Interviewer: The target is a bacterial phycobilisome protein: MLQSSQLQTLRSRYLQLTNQTLPDLAKTRAFSVRFNHCFQRIILDNLFQTCWYEALESKTPAYQQLSTSQLEAAIDLAEAIIEQPDEYLNQLNDNSLRWRGHKN

The starting minibinder is: MSLKKILKKLKPKDVKKWLDENPKEAAKIMKNFNMSREEVVEFLMEFAKEGPEPPEKDVDFDFAGYYTRKKAKLMKKFLRKFMRDVKKAQ

In silico complex, binder last:
Amino acid sequence: MLQSSQLQTLRSRYLQLTNQTLPDLAKTRAFSVRFNHCFQRIILDNLFQTCWYEALESKTPAYQQLSTSQLEAAIDLAEAIIEQPDEYLNQLNDNSLRWRGHKN
Amino acid sequence: MSLKKILKKLKPKDVKKWLDENPKEAAKIMKNFNMSREEVVEFLMEFAKEGPEPPEKDVDFDFAGYYTRKKAKLMKKFLRKFMRDVKKAQ
Repeated sequence: MLQSSQLQTLRSRYLQLTNQTLPDLAKTRAFSVRFNHCFQRIILDNLFQTCWYEALESKTPAYQQLSTSQLEAAIDLAEAIIEQPDEYLNQLNDNSLRWRGHKN
Repeated sequence: MSLKKILKKLKPKDVKKWLDENPKEAAKIMKNFNMSREEVVEFLMEFAKEGPEPPEKDVDFDFAGYYTRKKAKLMKKFLRKFMRDVKKAQ
């Protein structure tokens, strides 16, 4: 049915954005991070408004645990990082680091 | 001292020293991930900010299917050794 195909499509888009598009963009933007795992951390933490390990099971990859609506929201965050000034990503990273105890 | 607290105090010089002490592991990561030494230092510094406190953070070392199985296994081994050695040095 369409839900399973939609889920696979959303997972692929999320992974393309976080593993390829955003790291490539970081080569020319003034982002505070540049690696795929950093973008995944930032997006997932801001999606759940806490360290995402507290919202999801740690033994399964995070992207496999997101609903279609959560994947859509994660994709929206990734696209906003692309469209907004660099400060938007940097603020999301600051949020993530605060929730993880690395910033005040 | 917990691993999280140790990782918060980590400086680039500590990572560089660890890479010098682990040249074979460093070479594998640099080759398989097409990373310079400086990029590996930056990678480990950013990884330290993620905090490996929840058990099973190892699932995310696969980076949600981004890496092939071989690359994911190499990175997991590399990061586990790094974390163990950093904690032991305290």

Designer: All structures and binding outcomes here are computational estimates, and none has been measured.

Interviewer: The first candidate is K49->R. In binder helix 4, K49 rests against the target's L97 and H102, with a backbone hydrogen bond to H102. What happens?

Designer: The modelled interface deteriorates, and the starting design remains the reference. Arginine keeps the charge, but its broader tip may fit poorly. The binder's placement is too uncertain to tell.

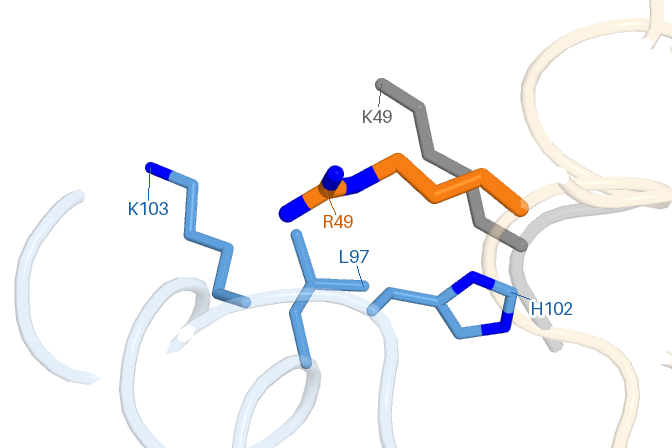
K49->R, overlaid on the earlier pose near target L97, H102 and K103, with the old side chain gray, the new one orange and target residues blue. Each close-up shows one of several predicted models, with close polar atoms joined by dashes; the discussion ignores those that don't recur across predictions.

Interviewer: What about E39->L with A64->S? E39, in helix 4, forms a salt bridge with target R34, while loop residue A64 grazes target Y63.

Designer: The modelled interface holds roughly level, so neither is kept. L39 lies against the target's R34 and F35, and S64 skims its L15, N19 and Y63. Nonpolar contact may offset the lost salt bridge.

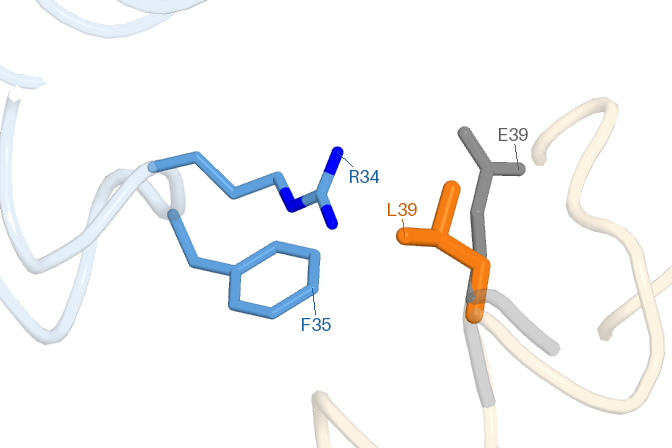
E39->L beside target R34 and F35.

Interviewer: And E42->I? This helix 4 glutamate pairs with target R34 and leans on target F35.

Designer: Here the modelled interface deteriorates, and no reliable pose emerges. Isoleucine cannot balance arginine's charge, which plausibly matters at this position.

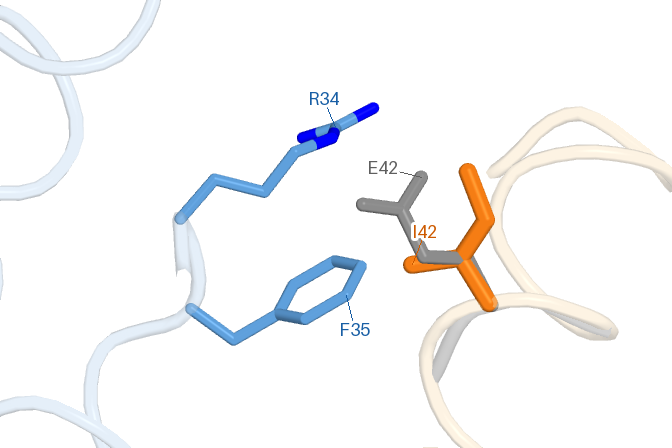
E42->I, overlaid on the earlier pose near target R34 and F35.

Interviewer: Next is E53->G, at a loop residue with no lasting target contact.

Designer: The modelled interface improves, making this the reference. G53 only brushes target Y53, but binder Y66 leaves target N36 and hydrogen-bonds to target Q20. Glycine's flexibility may let the loop settle differently.

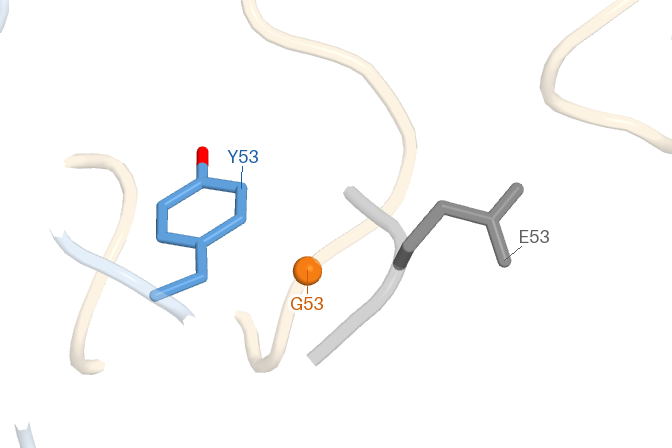
E53->G near target Y53, with the old binder overlaid on the new pose.

Interviewer: What does A64->G do? In this reference, A64 has no steady partner on the target.

Designer: It leaves the modelled interface essentially unchanged and is set aside. G64 lightly meets target L15 and Y63, while binder Y66 loses its hydrogen bond to Q20. Alanine's methyl group seems dispensable.

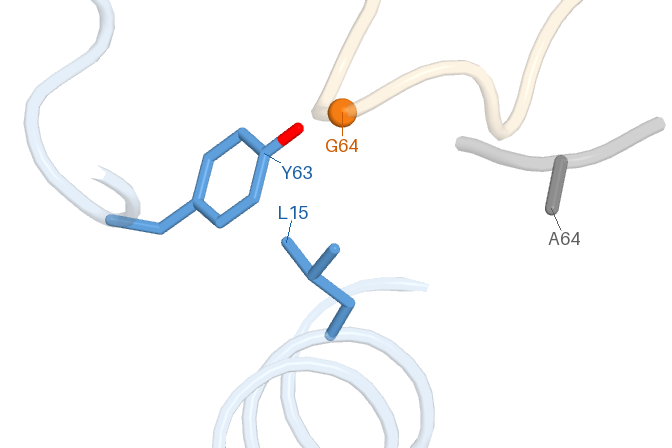
A64->G near target L15 and Y63, with the old binder overlaid on the new pose.

Interviewer: Then P54->I, where the loop proline sits against target S58?

Designer: The modelled interface deteriorates sharply. I54 finds no stable contact, although binder M35 reaches target F35. Proline restricts the backbone, and this version of the loop may depend on that.

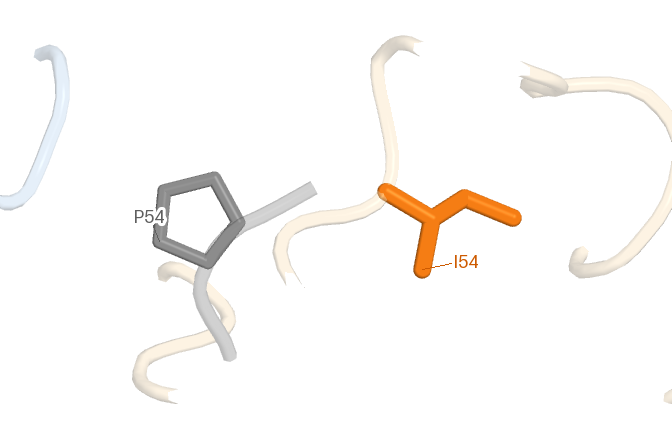
P54->I, with the old binder overlaid on the new pose and no target residue close enough to draw.

Interviewer: Suppose P54->I comes with Y66->F. P54 touches target S58, and loop residue Y66 contacts and hydrogen-bonds to target Q20.

Designer: That pair makes the modelled interface deteriorate. The pose shifts: I54 meets target Y53, F66 meets target N19, and binder F47 gains target H37, while binder E39 slips off R34. Phenylalanine lacks tyrosine's hydrogen-bonding hydroxyl, but the shift obscures each mutation's share.

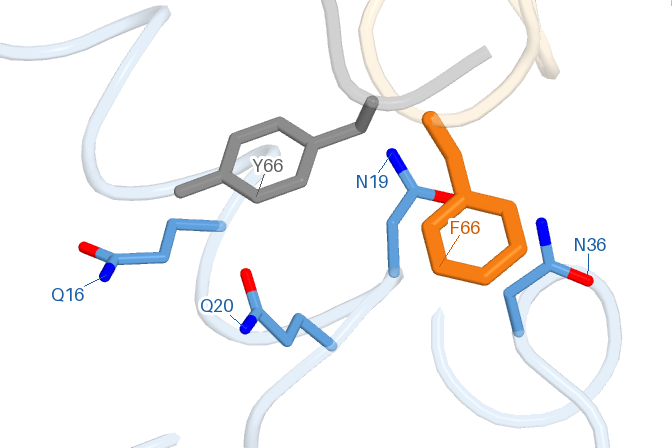
Y66->F among target Q16, N19, Q20 and N36.

Interviewer: How about F47->W with P54->I? F47, in helix 4, just reaches target H37, and P54 again starts against S58.

Designer: There is a large deterioration in the modelled interface, with no trustworthy pose to inspect. P54->I alone does similar damage, so tryptophan need not be responsible.

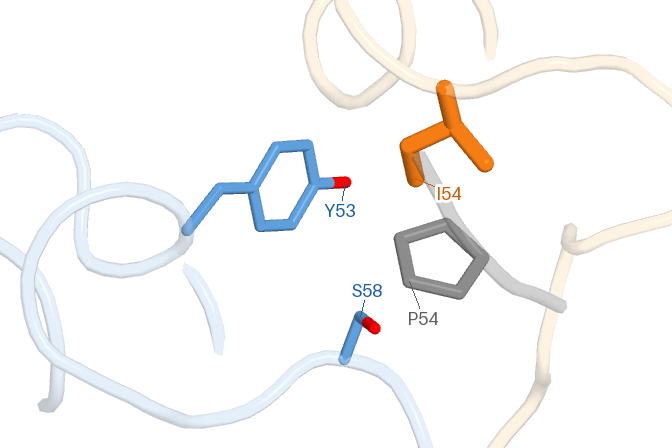
P54->I, overlaid on the earlier pose near target Y53 and S58.

Interviewer: And F47->W with A64->G? F47 has that faint H37 contact, and A64 nothing steady.

Designer: The modelled interface improves, and both mutations join the reference. W47 presses against target H37, and G64 grazes target L15 and Y63. Binder F63 also gains H37, E46 gains target F35, and E50 makes a backbone hydrogen bond with target Y53, though Y66 loses its bond to Q20. Since A64->G alone is neutral, tryptophan's larger ring is the likelier cause, perhaps helped by the glycine.

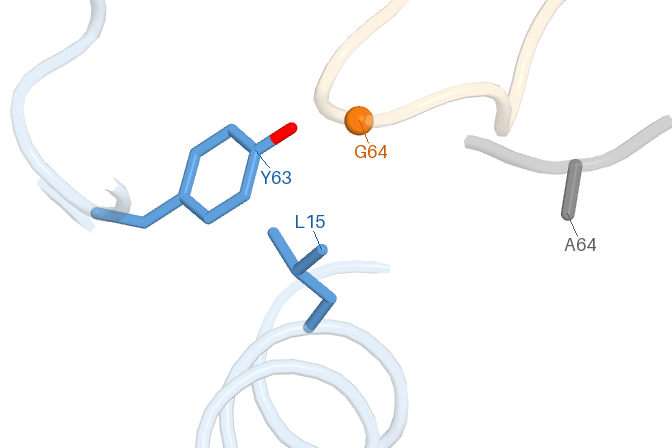
A64->G near target L15 and Y63, with the old binder overlaid on the new pose.

Interviewer: Now take E39->R, E46->N and P54->A. E39 skims target R34 and F35. E46, in helix 4, touches target F35 and C38 and forms a salt bridge with R41. P54 contacts target Y53 and S58.

Designer: The modelled interface deteriorates badly. The binder adopts a different pose in which none of the new residues holds a contact. Removing acids and adding a positive charge probably suits the target's arginines poorly, but the loop mutation could contribute too.

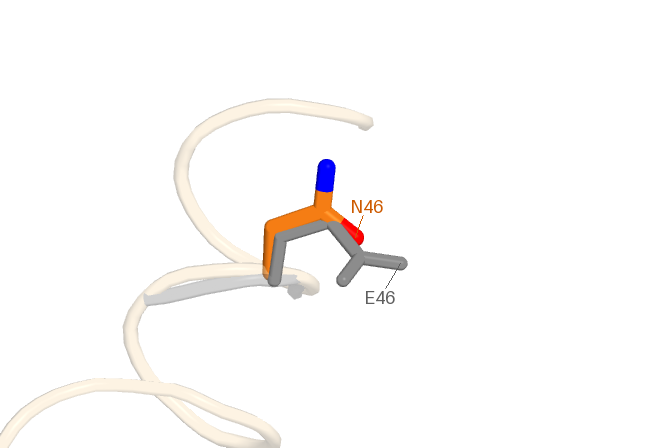
E46->N, with the old binder overlaid on the new pose and no target residue within drawing range.

Interviewer: What of P54->I, Y66->F and K87->E? P54 lies against target Y53 and S58. Y66 touches target N19 and Q20, hydrogen-bonding to N19's backbone. K87, in helix 5, has no regular contact.

Designer: Together they improve the modelled interface and become the reference. I54 keeps Y53, F66 keeps N19 and Q20, and E87 stays unengaged. Binder E50 gains a salt bridge with target R41 and a hydrogen bond to Y53, and binder G51 makes a backbone hydrogen bond with target H102. Binder E56 and K57 let go of S58 and Y53, respectively.

The mutations at 54 and 66 do harm as a pair on an earlier reference, so the difference may lie in W47 and G64, in E87's charge, or in both.

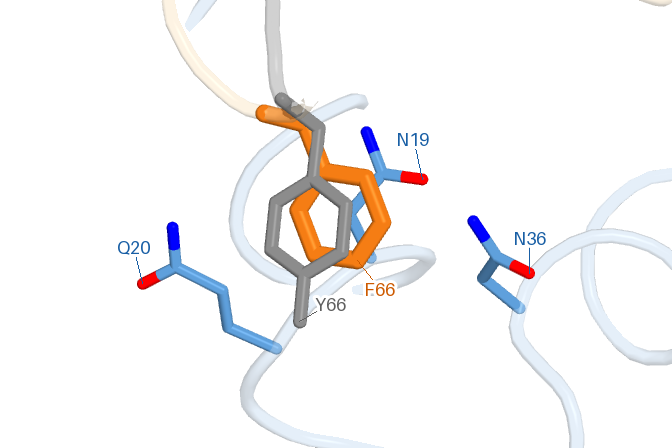
Y66->F beside target N19, Q20 and N36.

Interviewer: What follows from L7->I? In helix 1, L7 has only glancing contact with target H102.

Designer: The modelled interface deteriorates steeply. I7 sits more firmly against H102, yet binder G51 loses its bond there, E50 loses a hydrogen bond to target Y53, and P55 leaves target W52. Branching nearer the backbone may nudge these contacts out of alignment.

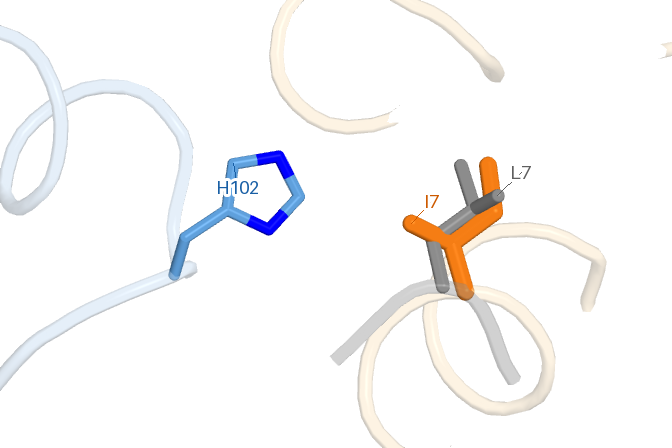
L7->I beside target H102.

Interviewer: Consider E56->K with Y67->V. Both are loop residues, lightly touching target S58 and N36, respectively.

Designer: A marked deterioration of the modelled interface follows. Neither replacement holds a contact. Binder K8, E39 and F66 gain contacts, but E50's hydrogen bonds to Y53 and G51's to H102 disappear. Either the charge reversal or the missing ring could unsettle the loop.

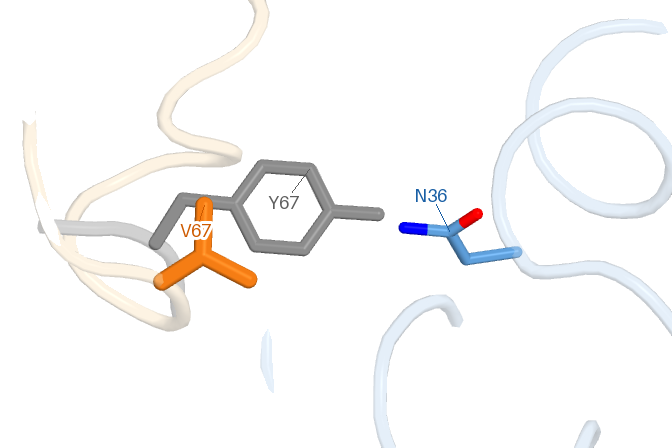
Y67->V near target N36.

Interviewer: And A26->V, in helix 3, with no persistent target contact?

Designer: The modelled interface deteriorates greatly, although V26 also stays clear of the target. Binder K8 and K49 gain contacts at target G101 and H102, while E50 eases off H37, P55 leaves S58 and G51 loses its H102 bond. Valine might crowd the binder's fold, but the contacts give no direct explanation.

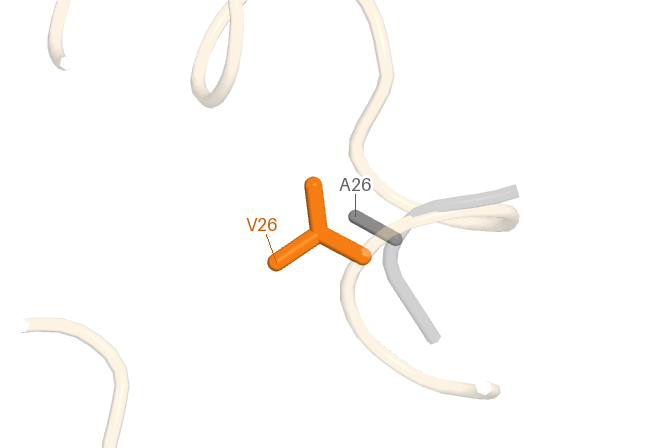
A26->V, with no target residue near enough to show.

Interviewer: How do L7->I, E42->Y and I54->V fare? L7 grazes target H102, E42 contacts target F35 and forms a salt bridge with R34, and I54 rests on target Y53.

Designer: They cause the modelled interface to deteriorate severely. Y42 lies against R34 and F35 and hydrogen-bonds to target S32's backbone, but the salt bridge is gone. I7 has no steady contact, V54 scarcely reaches Y53, and binder E50's bonds to Y53 vanish. L7->I is very damaging alone, so the others' effects remain unclear.

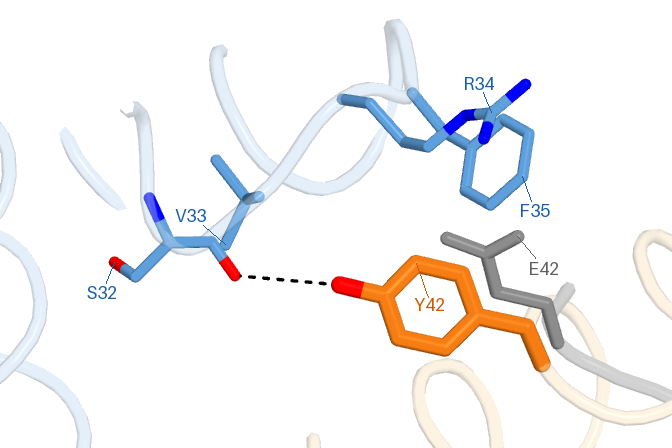
E42->Y beside target S32, V33, R34 and F35.

Interviewer: What about K4->G, E39->Q and E50->D? K4, in helix 1, brushes target R100 and G101, and E39 pairs with target R34. E50, in helix 4, has a salt bridge to target R41 and hydrogen bonds with H37, Y53 and R100.

Designer: Again the modelled interface deteriorates substantially. G4 has no lasting contact, and Q39 merely skims F35. D50 retains its links to H37, R41 and R100 but loses Y53, and binder G51's bond to H102 goes too. Aspartate may be too short to span the site, though the other mutations could share the blame.

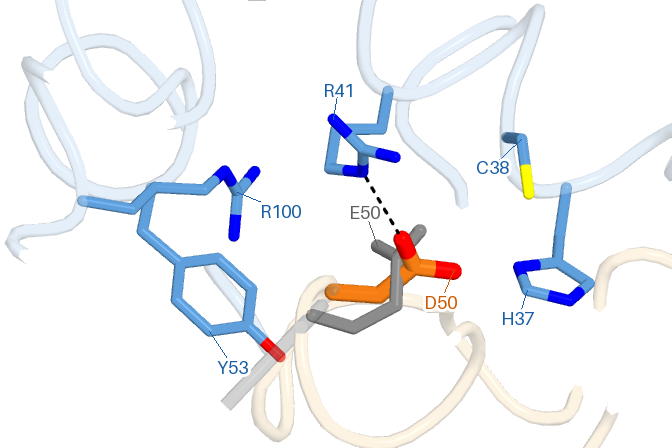
E50->D among target H37, C38, R41, Y53 and R100.

Interviewer: And E39->K with K57->N? E39 has its R34 salt bridge, while loop residue K57 lies along target K59, T60 and P61.

Designer: The modelled interface deteriorates heavily, leaving the pose uncertain. Lysine at 39 could repel R34, and asparagine lacks the long chain that covers the target's loop. Their effects cannot be separated.

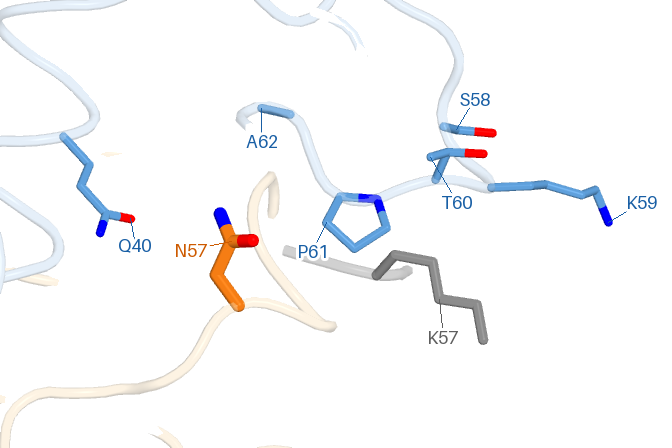
K57->N, overlaid on the earlier pose near target Q40, S58, K59, T60, P61 and A62.

Interviewer: Take D58->E, F63->K and F66->L, all in the loop. D58 contacts target W52, F63 grazes target Y63, and F66 rests against target N19 and Q20.

Designer: The deterioration in the modelled interface is large. E58 hardly reaches W52, K63 makes a backbone hydrogen bond with Y63, and L66 moves to target N36. Binder E50 and P55 lose contacts with Y53, and G51 loses H102. Removing the aromatic rings may reshape the loop, but no mutation is isolated.

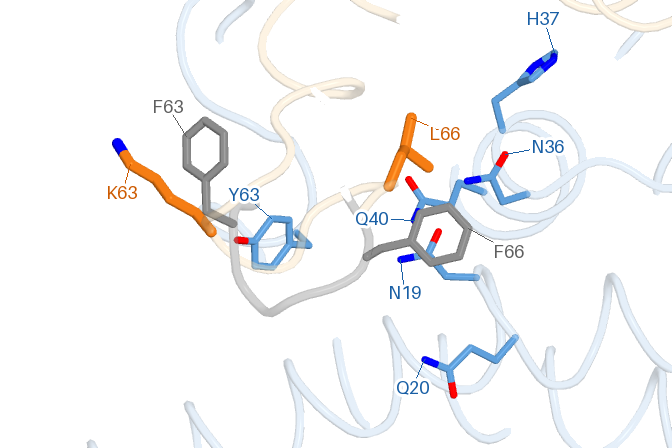
F63->K and F66->L near target N19, Q20, N36, H37, Q40 and Y63.

Interviewer: Which design is best overall?

Designer: The one carrying F47->W, E53->G, P54->I, A64->G, Y66->F and K87->E. Its modelled interface is confidently placed and greatly improved over the start.

Its sequence is: MSLKKILKKLKPKDVKKWLDENPKEAAKIMKNFNMSREEVVEFLMEWAKEGPGIPEKDVDFDFGGFYTRKKAKLMKKFLRKFMRDVEKAQ

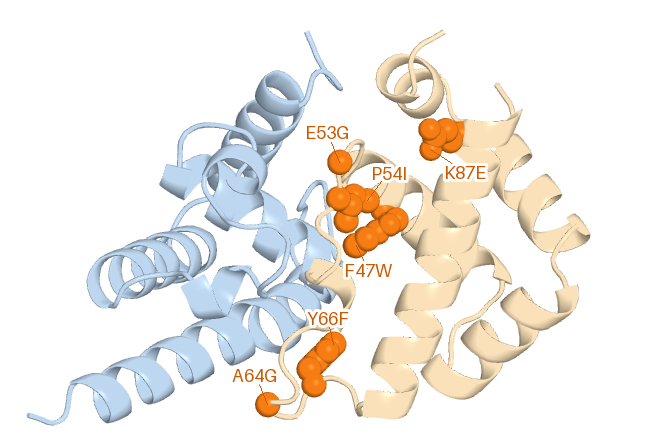
The final complex, with the target pale blue, the binder pale orange and side chains that differ from the start as orange spheres.

Interviewer: What does this target want from a binder?

Designer: The predictions favor acidic and aromatic side chains on binder helix 4. E39 and E42 pair with target R34, while E50 links target H37, R41, Y53 and R100. E46 covers target F35 and C38, and the rings of F43, W47 and loop residue F61 gather around H37. Binder K49 and G51 hold target H102 through backbone hydrogen bonds.

In the loop, they favor glycine at 53, nonpolar I54 and P55 against target Y53, D58 beside target W52, a long K57 along target K59 to P61, and an aromatic residue at 66 against target N19 and Q20. Isoleucine at 54 succeeds only alongside other mutations.

They disfavor removing the acid at 42 and, less certainly, shortening E50 or putting positive charge at 39, where leucine appears tolerable. Even the mild-looking K49->R, L7->I and A26->V weaken predicted binding. A new contact seems worth little if it disturbs the hydrogen bonds around binder E50 and G51.